# Mutating a minibinder against a NADAR domain-containing protein

The target is a NADAR domain-containing protein from Gammaproteobacteria.

Target sequence: MFTANLAMEKAFQFSRFDLSNPLSTCSAHPILLDDENWLTCEHYVQAKTLRSAQHAQKVASLPTGEKAYAYGKAWYRANIADYKTTAPIMMKRALYTKVQMYEEVREALFATEDRLIVETSQYDYFWGIGRDQRGLNHIGKAWMDIRDKLQAAS

Starting binder sequence: MTEEEYYKMEDTSEEYMEKLDKETDEKKMYKIYDEYVEALKKITDDQKALDKYSEGFLKALEEKIRRQRQ

Here is the predicted structure of the unmutated complex.
């Protein structure tokens, strides 16, 4: 408890929906990946993890990352069978592409130095840290893996 | 269910959730739910799927009511 509170105080915290933060999956940093243009990383991940190609095409056409997220997270939307394995991979592919395409994203990532990176969703225990700091934090983990990879290459 | 049935179930659910989101009268919300269940029955005979989607809609409806009462 005490150690966890101190770790969070020193962590780099961000919301995937904070459009002013270059590390946000919804920020307006279009990416070219899999021979297609995607308005945001969020569009890519939602389109690649939906079961139906028709719904993947629909989500890709939405005007914002927030709308792409909401589309794919609706309770009635079917995801691919291996979502928990594949979705983090797709997210890391998208974020890696983003950081390679935009210097400001790379600068924002390196400004986190060696801090723990956490996505602060209260209710998304898969992608974020959750309300009680027990979430899997897959977005934060992806950024930390990418940061480590880019630092090793430099 | 077939791939076409899956697609129609999702699109019908989306349509009726949009109707639900616009509604504030609790009695009318349950009427929308009844209409939704009937629409699903026109798509598939798979009772397991019908139960799953009906329960999902009802859970969303009850959550909306809970938020409105706060």
């Amino acid at each position: 408890m005490f150690t966890a509170n101190l770790a969070m105080e020193k962590a780099f915290q961000f919301s995937r929906f904070d459009l002013s933060n270059p590390l946000s999956t919804c920020s307006a940093h279009p990416i070219l990946l899999d021979d297609e243009n995607w308005l945001t990383c969020e569009h890519y991940v939602q389109a690649k993890t939906l079961r139906s190609a028709q719904h993947a095409q629909k989500v890709a056409s939405l005007p914002t990352g927030e709308k792409a997220y909401a589309y794919g997270k609706a309770w009635y939307r079917a995801n691919i069978a291996d979502y928990k394995t594949t979705a983090p991979i797709m997210m890391k592919r998208a974020l890696y592409t983003k950081v390679q395409m935009y210097e400001e994203v790379r600068e924002a990532l390196f400004a986190t130095e060696d801090r723990l990176i956490v996505e602060t969703s209260q209710y998304d225990y898969f992608w974020g840290i959750g309300r009680d700091q027990r979430g899997l934090n897959h977005i934060g983990k992806a950024w930390m893996d990418i940061r480590d990879k880019l630092q090793a290459a430099s | 269910m077939t791939e076409e049935e899956y697609y129609k179930m999702e699109d019908t659910s989306e349509e009726y959730m949009e109707k639900l989101d616009k509604e504030t009268d609790e009695k009318k919300m349950y009427k929308i739910y009844d209409e939704y269940v009937e629409a699903l029955k026109k798509i598939t005979d798979d009772q397991k799927a019908l139960d799953k989607y009906s329960e999902g809609f009802l859970k969303a409806l009850e959550e909306k009511i809970r938020r409105q009462r706060q």

All structures here are computed, and every change in binding reflects how a structure prediction model judges the variant's interface, not a measurement.

## Around the target's Trp75 and His55

Step 1 makes Y36K in helix 2 of the starting binder, our first parent. Tyr36 only grazes the target's Trp75. The variant is predicted to bind far worse and is dropped. The model cannot place it reliably on the target. So faint a contact hardly explains this, but tyrosine may help hold the binder's helices together, a job that suits a charged lysine poorly.

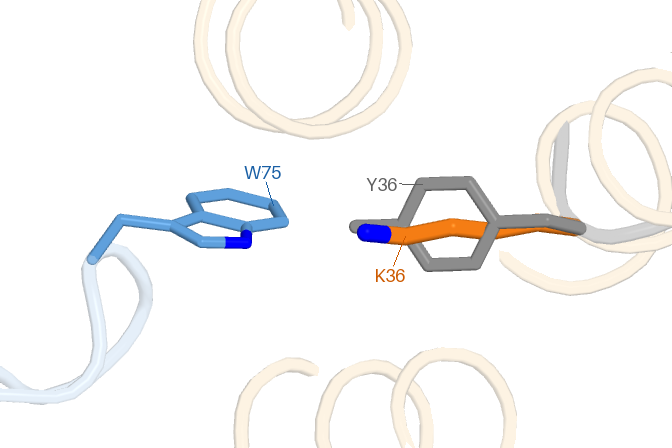
Y36K, overlaid on the parent's pose, beside target Trp75, with the old side chain gray, the new one orange and target residues blue. The close-ups each come from a single predicted structure, whose polar contacts are dashed; the text goes by what most predictions agree on, which may be fewer bonds.

Step 2, S13A, removes the hydroxyl from a helix 1 serine that rests against target Tyr76. The ranking is essentially unchanged, so the parent stays. Ala13 touches both Trp75 and Tyr76, which suggests that the hydroxyl is dispensable and that another small side chain fits equally well.

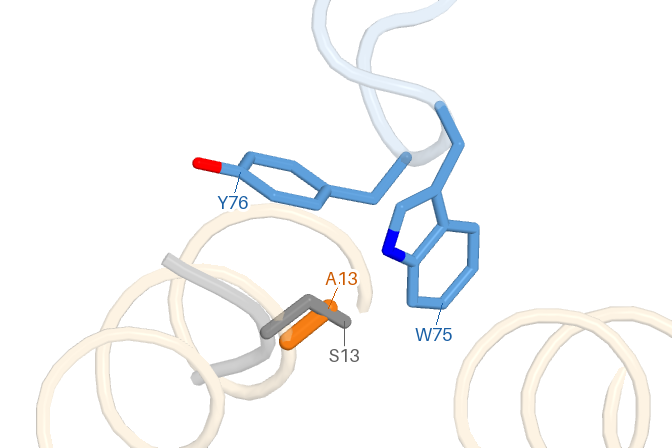
S13A with target Trp75 and Tyr76.

In step 3, D11W replaces a helix 1 aspartate that hydrogen-bonds to the target's His55. This design ranks worse and is set aside. Trp11 still lies against His55, but the hydrogen bond is gone. A broad ring contact is apparently a poor exchange for a short, well-aimed polar one.

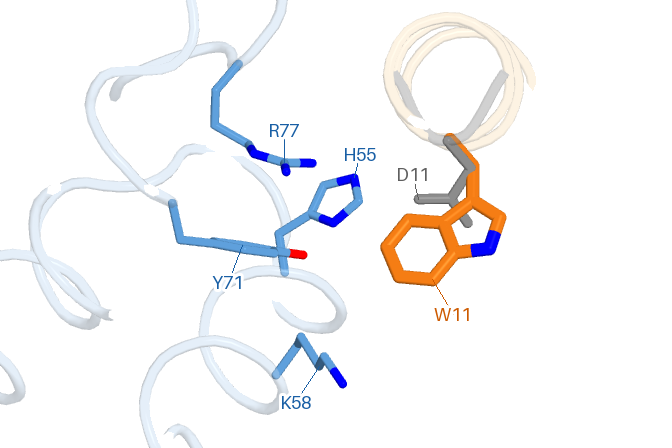
D11W with target His55, Lys58, Tyr71 and Arg77.

Step 4 tries F57T in helix 3, where the binder's Phe57 leans on target Trp75. By the model, the variant is far less likely to bind, and Phe57 stays. No dependable binding arrangement emerges. Threonine is short and partly polar, so it probably cannot cover the tryptophan as a phenyl ring does.

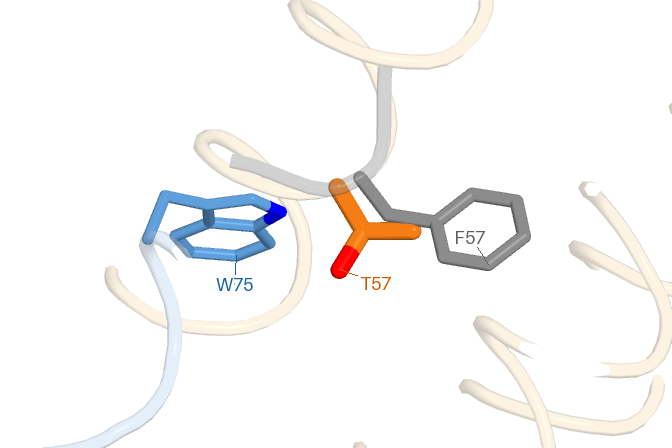
F57T beside target Trp75.

Step 5 is E10L, in helix 1. Glu10 lies against the target's His55, Arg77 and Ala78, hydrogen-bonds to His55 and to the backbone of Ala78, and forms a salt bridge with Arg77. The mutant ranks far worse and is discarded. Its position on the target becomes uncertain. Leucine can make none of those polar interactions, though this mutation alone cannot tell us whether the charge or the hydrogen bonds matter more.

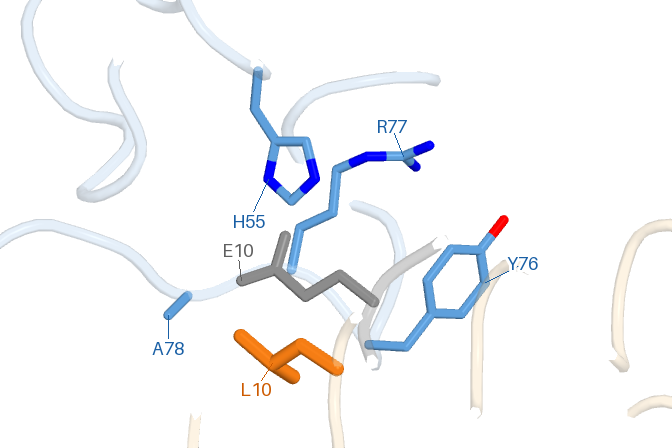
E10L with target His55, Tyr76, Arg77 and Ala78.

## Helix 1, between the target's Arg51 and Ala78

Step 6, Y6S, shrinks a binder tyrosine that sits against Arg51 in a target loop. The variant is predicted to bind better and becomes the parent. Ser6 hydrogen-bonds to Arg51, while the salt bridge from the binder's Glu3 to that arginine disappears. A small polar group may suit this flexible, charged neighbor better than a bulky ring.

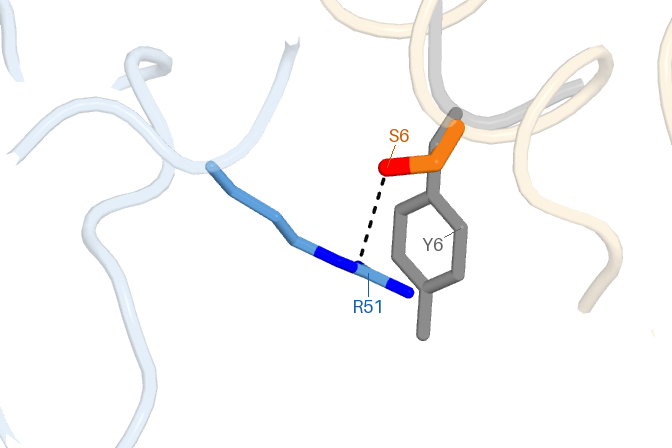
Y6S beside target Arg51.

In step 7, M17F alters a helix 1 methionine that touches both Trp75 and Tyr76 of the target. Predicted binding is far worse, so the parent keeps Met17. Phe17 reaches Tyr76 but loses Trp75. Both side chains are hydrophobic, so shape is the likely difference: methionine can bend to meet the two rings, whereas phenylalanine is more rigid.

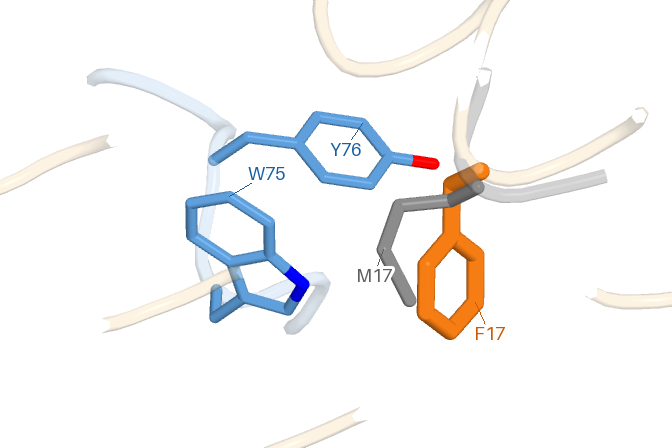
M17F with target Trp75 and Tyr76.

Step 8 makes E10Q, changing the binder glutamate that hydrogen-bonds to target His55 and the Ala78 backbone and pairs with Arg77. The model rates this variant more likely to bind, and it is the new parent, carrying Y6S and E10Q. Gln10 keeps the hydrogen bonds and the close fit, giving up only the salt bridge. Elsewhere, the binder's Glu3 pairs with Arg51 again. Set beside the leucine result, this suggests that position 10 needs hydrogen bonds more than charge. A neutral amide may also be easier to shield from water than a carboxylate.

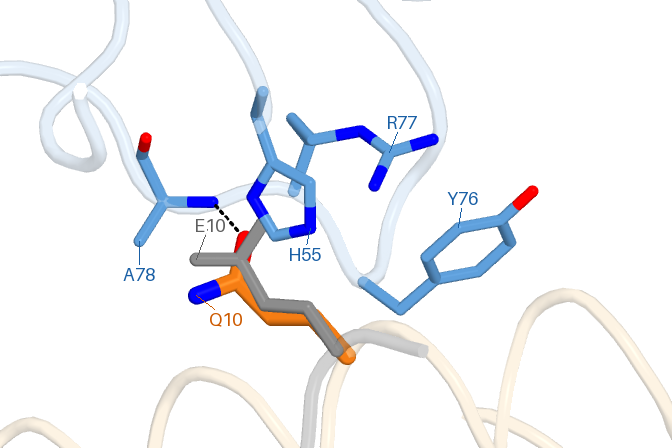
E10Q with target His55, Tyr76, Arg77 and Ala78.

Step 9 is Y7V, at a binder tyrosine lying across Gln54 and His55 in a target helix. It ranks better and joins Y6S and E10Q in the parent. Val7 touches only His55, and the Glu3 salt bridge is lost again. Over in helix 3, however, the binder's Tyr53 gains a hydrogen bond to the backbone of target Tyr76. Removing bulk may let the whole binder settle a little differently, a reminder to look beyond the mutated residue.

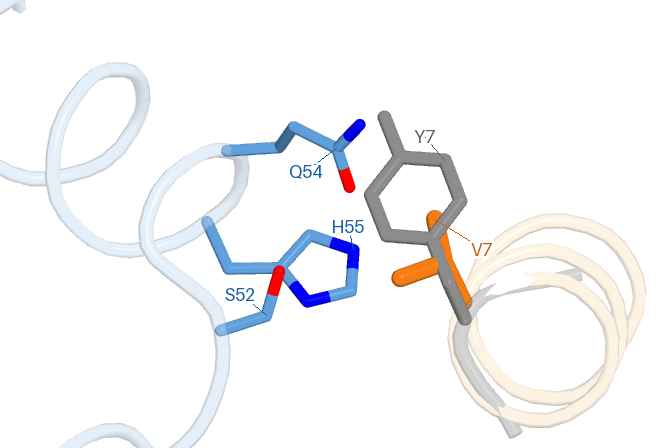
Y7V with target Ser52, Gln54 and His55.

Step 10, Q10M, replaces the binder glutamine that hydrogen-bonds to target His55 and the Ala78 backbone. The result is predicted to bind far worse, and Gln10 stays. Met10 still fits against His55, Arg77 and Ala78, but without either hydrogen bond. The binder's Val7 also loses His55, and its Tyr53 loses both its side-chain contact and its hydrogen bond with Tyr76. As with leucine, filling the space seems insufficient: the polar tip probably anchors the binder.

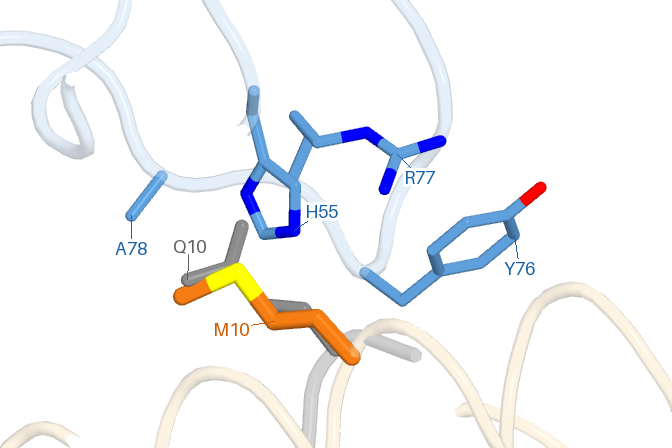
Q10M with target His55, Tyr76, Arg77 and Ala78.

Step 11 tries E3Q near the start of helix 1, where Glu3 now only brushes the target's Arg51 and Ser52. The variant ranks about level with the parent and is not adopted. Gln3 is just as loosely engaged. This agrees with the earlier steps, in which predicted binding improves whether the Glu3 salt bridge comes or goes.

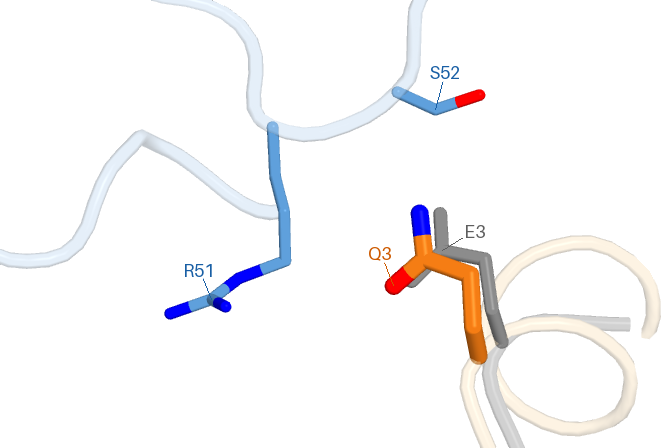
E3Q with target Arg51 and Ser52.

## Helix 1 facing the target's Trp75, Tyr76 and Arg77

In step 12, M17R changes the binder methionine that spans target Trp75 and Tyr76. By the model, the variant is less likely to bind, so it is dropped. Arg17 touches and hydrogen-bonds to Tyr76 but misses Trp75. The binder's Glu3 and Ser6 pick up polar links to Arg51, while its Tyr53 loses the hydrogen bond to the Tyr76 backbone. Both replacements for Met17 lose Trp75, which points to that contact as the one to protect.

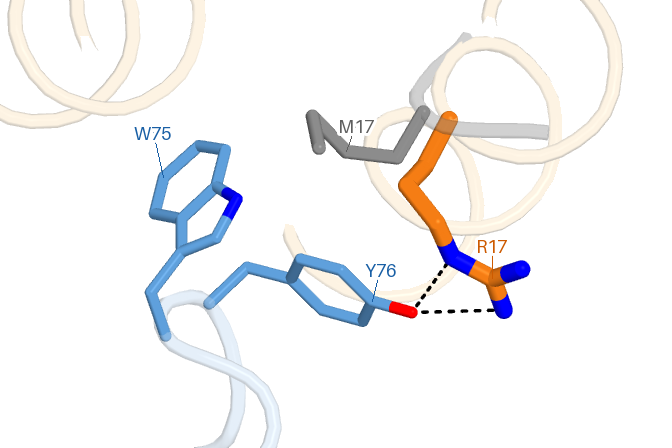
M17R with target Trp75 and Tyr76.

Step 13, S13V, enlarges the binder serine next to target Tyr76. This ranks worse, and the parent is unchanged. Val13 touches both Trp75 and Tyr76, but the binder's Met17 and Tyr53 lose contact with Trp75, and Tyr53 loses its hydrogen bond to the Tyr76 backbone. Alanine reaches the same rings without that cost, so the branched valine probably acts as a wedge.

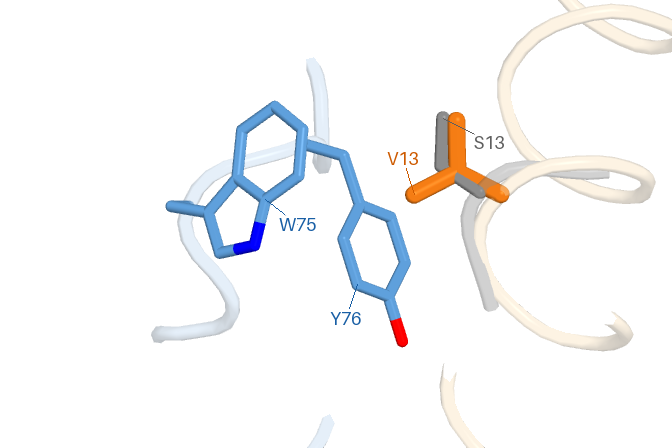
S13V with target Trp75 and Tyr76.

Step 14 makes E14L. The binder's Glu14 rests on target Tyr76 and forms a salt bridge with Arg77. The mutant is predicted to bind far worse and is not kept. The model finds no convincing way to seat it. With position 10 now neutral, Glu14 supplies the remaining salt bridge to Arg77, and leucine likely leaves that positive charge without a partner.

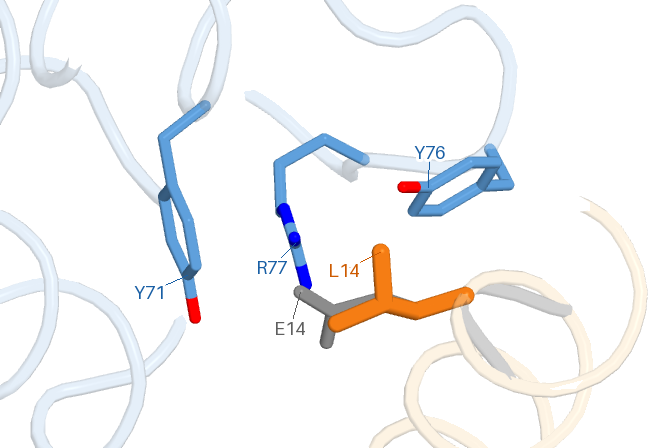
E14L, overlaid on the parent's pose, with target Tyr71, Tyr76 and Arg77.

Step 15 tries S13A again, now in the parent carrying Y6S, Y7V and E10Q, where Ser13 still touches target Tyr76. Predicted binding hardly moves, and serine is retained. Ala13 again meets both Trp75 and Tyr76. The same answer in two backgrounds strengthens the inference that size matters here more than the hydroxyl.

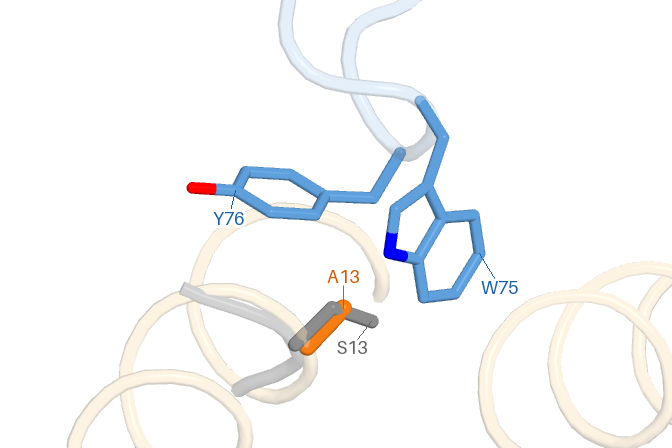
S13A with target Trp75 and Tyr76.

Step 16, D11R, reverses the charge of the binder aspartate that hydrogen-bonds to target His55. The model finds this design far less likely to bind, so Asp11 stays. Arg11 makes no lasting contact with the target, and the binder's Val7 loses His55 too. Like tryptophan, arginine forfeits the hydrogen bond, and repulsion from the target's nearby Arg77 may explain its larger penalty.

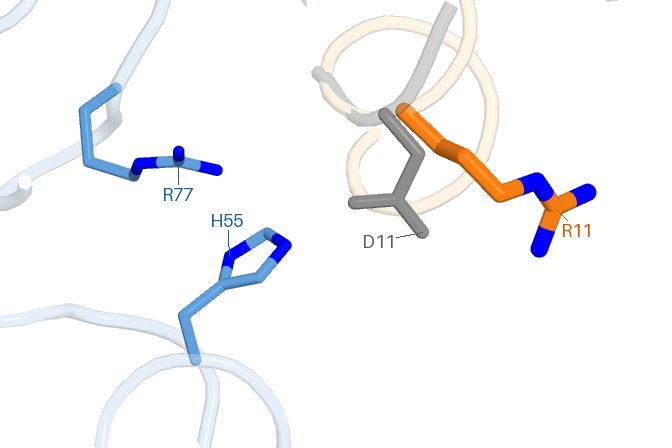
D11R with target His55 and Arg77.

In step 17, S13K puts a long, positive side chain where the binder's serine meets target Tyr76. It ranks far worse and is discarded. The prediction gives no trustworthy placement for the binder. The series suggests a tight space, since serine and alanine fit, valine costs something and lysine costs much more. Lysine's charge may add to the problem.

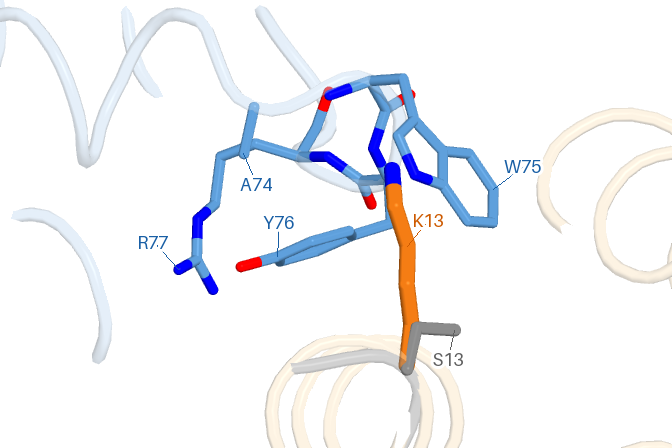
S13K, overlaid on the parent's pose, with target Ala74, Trp75, Tyr76 and Arg77.

## Helices 2 and 3 beside the target's Trp75

Step 18 is Y53K, in helix 3. The binder's Tyr53 lies against target Trp75 and Tyr76 and hydrogen-bonds to the Tyr76 backbone. Predicted binding is far worse, and the tyrosine stays. The model can no longer position the binder with any certainty. Lysine can donate a hydrogen bond, but it probably cannot replace a flat ring that both covers the aromatic loop and holds a hydroxyl in place.

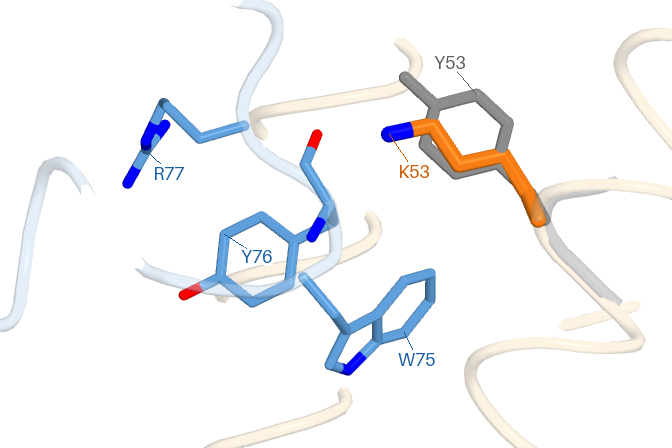
Y53K, overlaid on the parent's pose, with target Trp75, Tyr76 and Arg77.

Step 19, Y36L, returns to the helix 2 tyrosine that skims target Trp75. The variant ranks about the same as the parent, which is kept. Leu36 has no persistent target contact, while the binder's Glu3 regains its salt bridge with Arg51 and its Ser13 touches Trp75. Since leucine is tolerated here and lysine, in the starting design, is not, position 36 probably supports the binder's own hydrophobic core more than the interface.

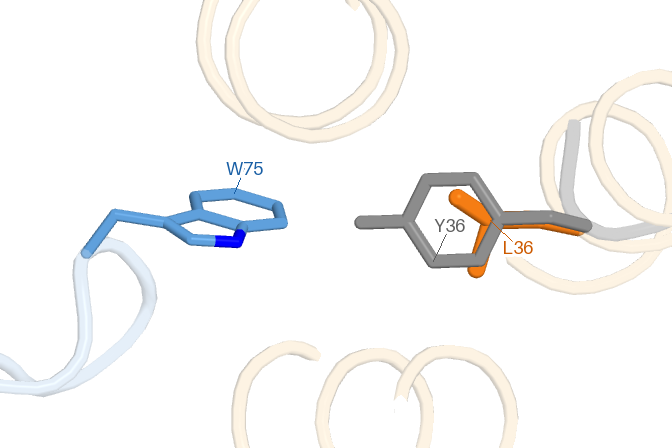
Y36L beside target Trp75.

## What this target wants from a binder

The best design is the parent from step 9, carrying Y6S, Y7V and E10Q. It is predicted to bind far better than the starting binder, and the model is confident in its interface.

Final binder sequence: MTEEESVKMQDTSEEYMEKLDKETDEKKMYKIYDEYVEALKKITDDQKALDKYSEGFLKALEEKIRRQRQ

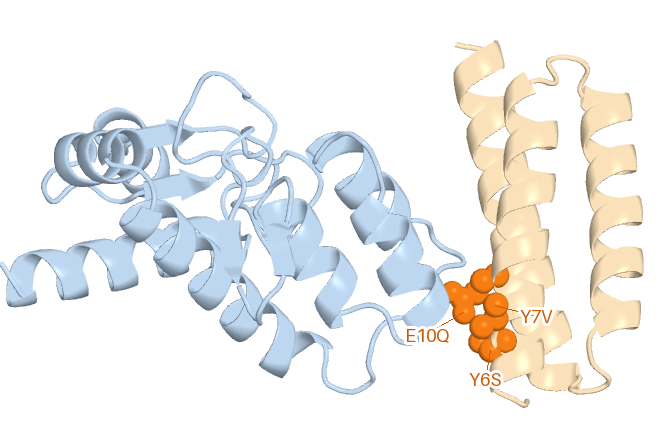
The whole final complex, with the target pale blue, the binder pale orange and the side chains that differ from the start shown as orange spheres.

The predictions favor a close, largely hydrophobic fit around the target's Trp75 and Tyr76. The binder supplies it with a flexible methionine at position 17, aromatic rings at 53 and 57, and a small serine or alanine at 13. Tyr53 also hydrogen-bonds to the loop's backbone.

Around the target's His55, Arg77 and Ala78, they favor specific polar partners. Binder position 10 needs hydrogen bonds to His55 and the Ala78 backbone, with glutamine preferred to glutamate. Asp11 also hydrogen-bonds to His55, and Glu14 balances the charge of Arg77.

Toward the start of helix 1, the model prefers serine at 6 and valine at 7 to the original tyrosines. Contacts with target Arg51 come and go and appear optional, as does the charge at binder position 3. Position 36 seems to need a hydrophobic side chain, though not necessarily a ring.

Finally, the predictions argue against hydrophobic replacements at binder positions 10, 11 and 14, extra bulk at 13, phenylalanine at 17, threonine at 57, and positive charge at 11, 13, 17, 36 or 53. A new contact is unlikely to help if it displaces the ones that hold Trp75 or His55.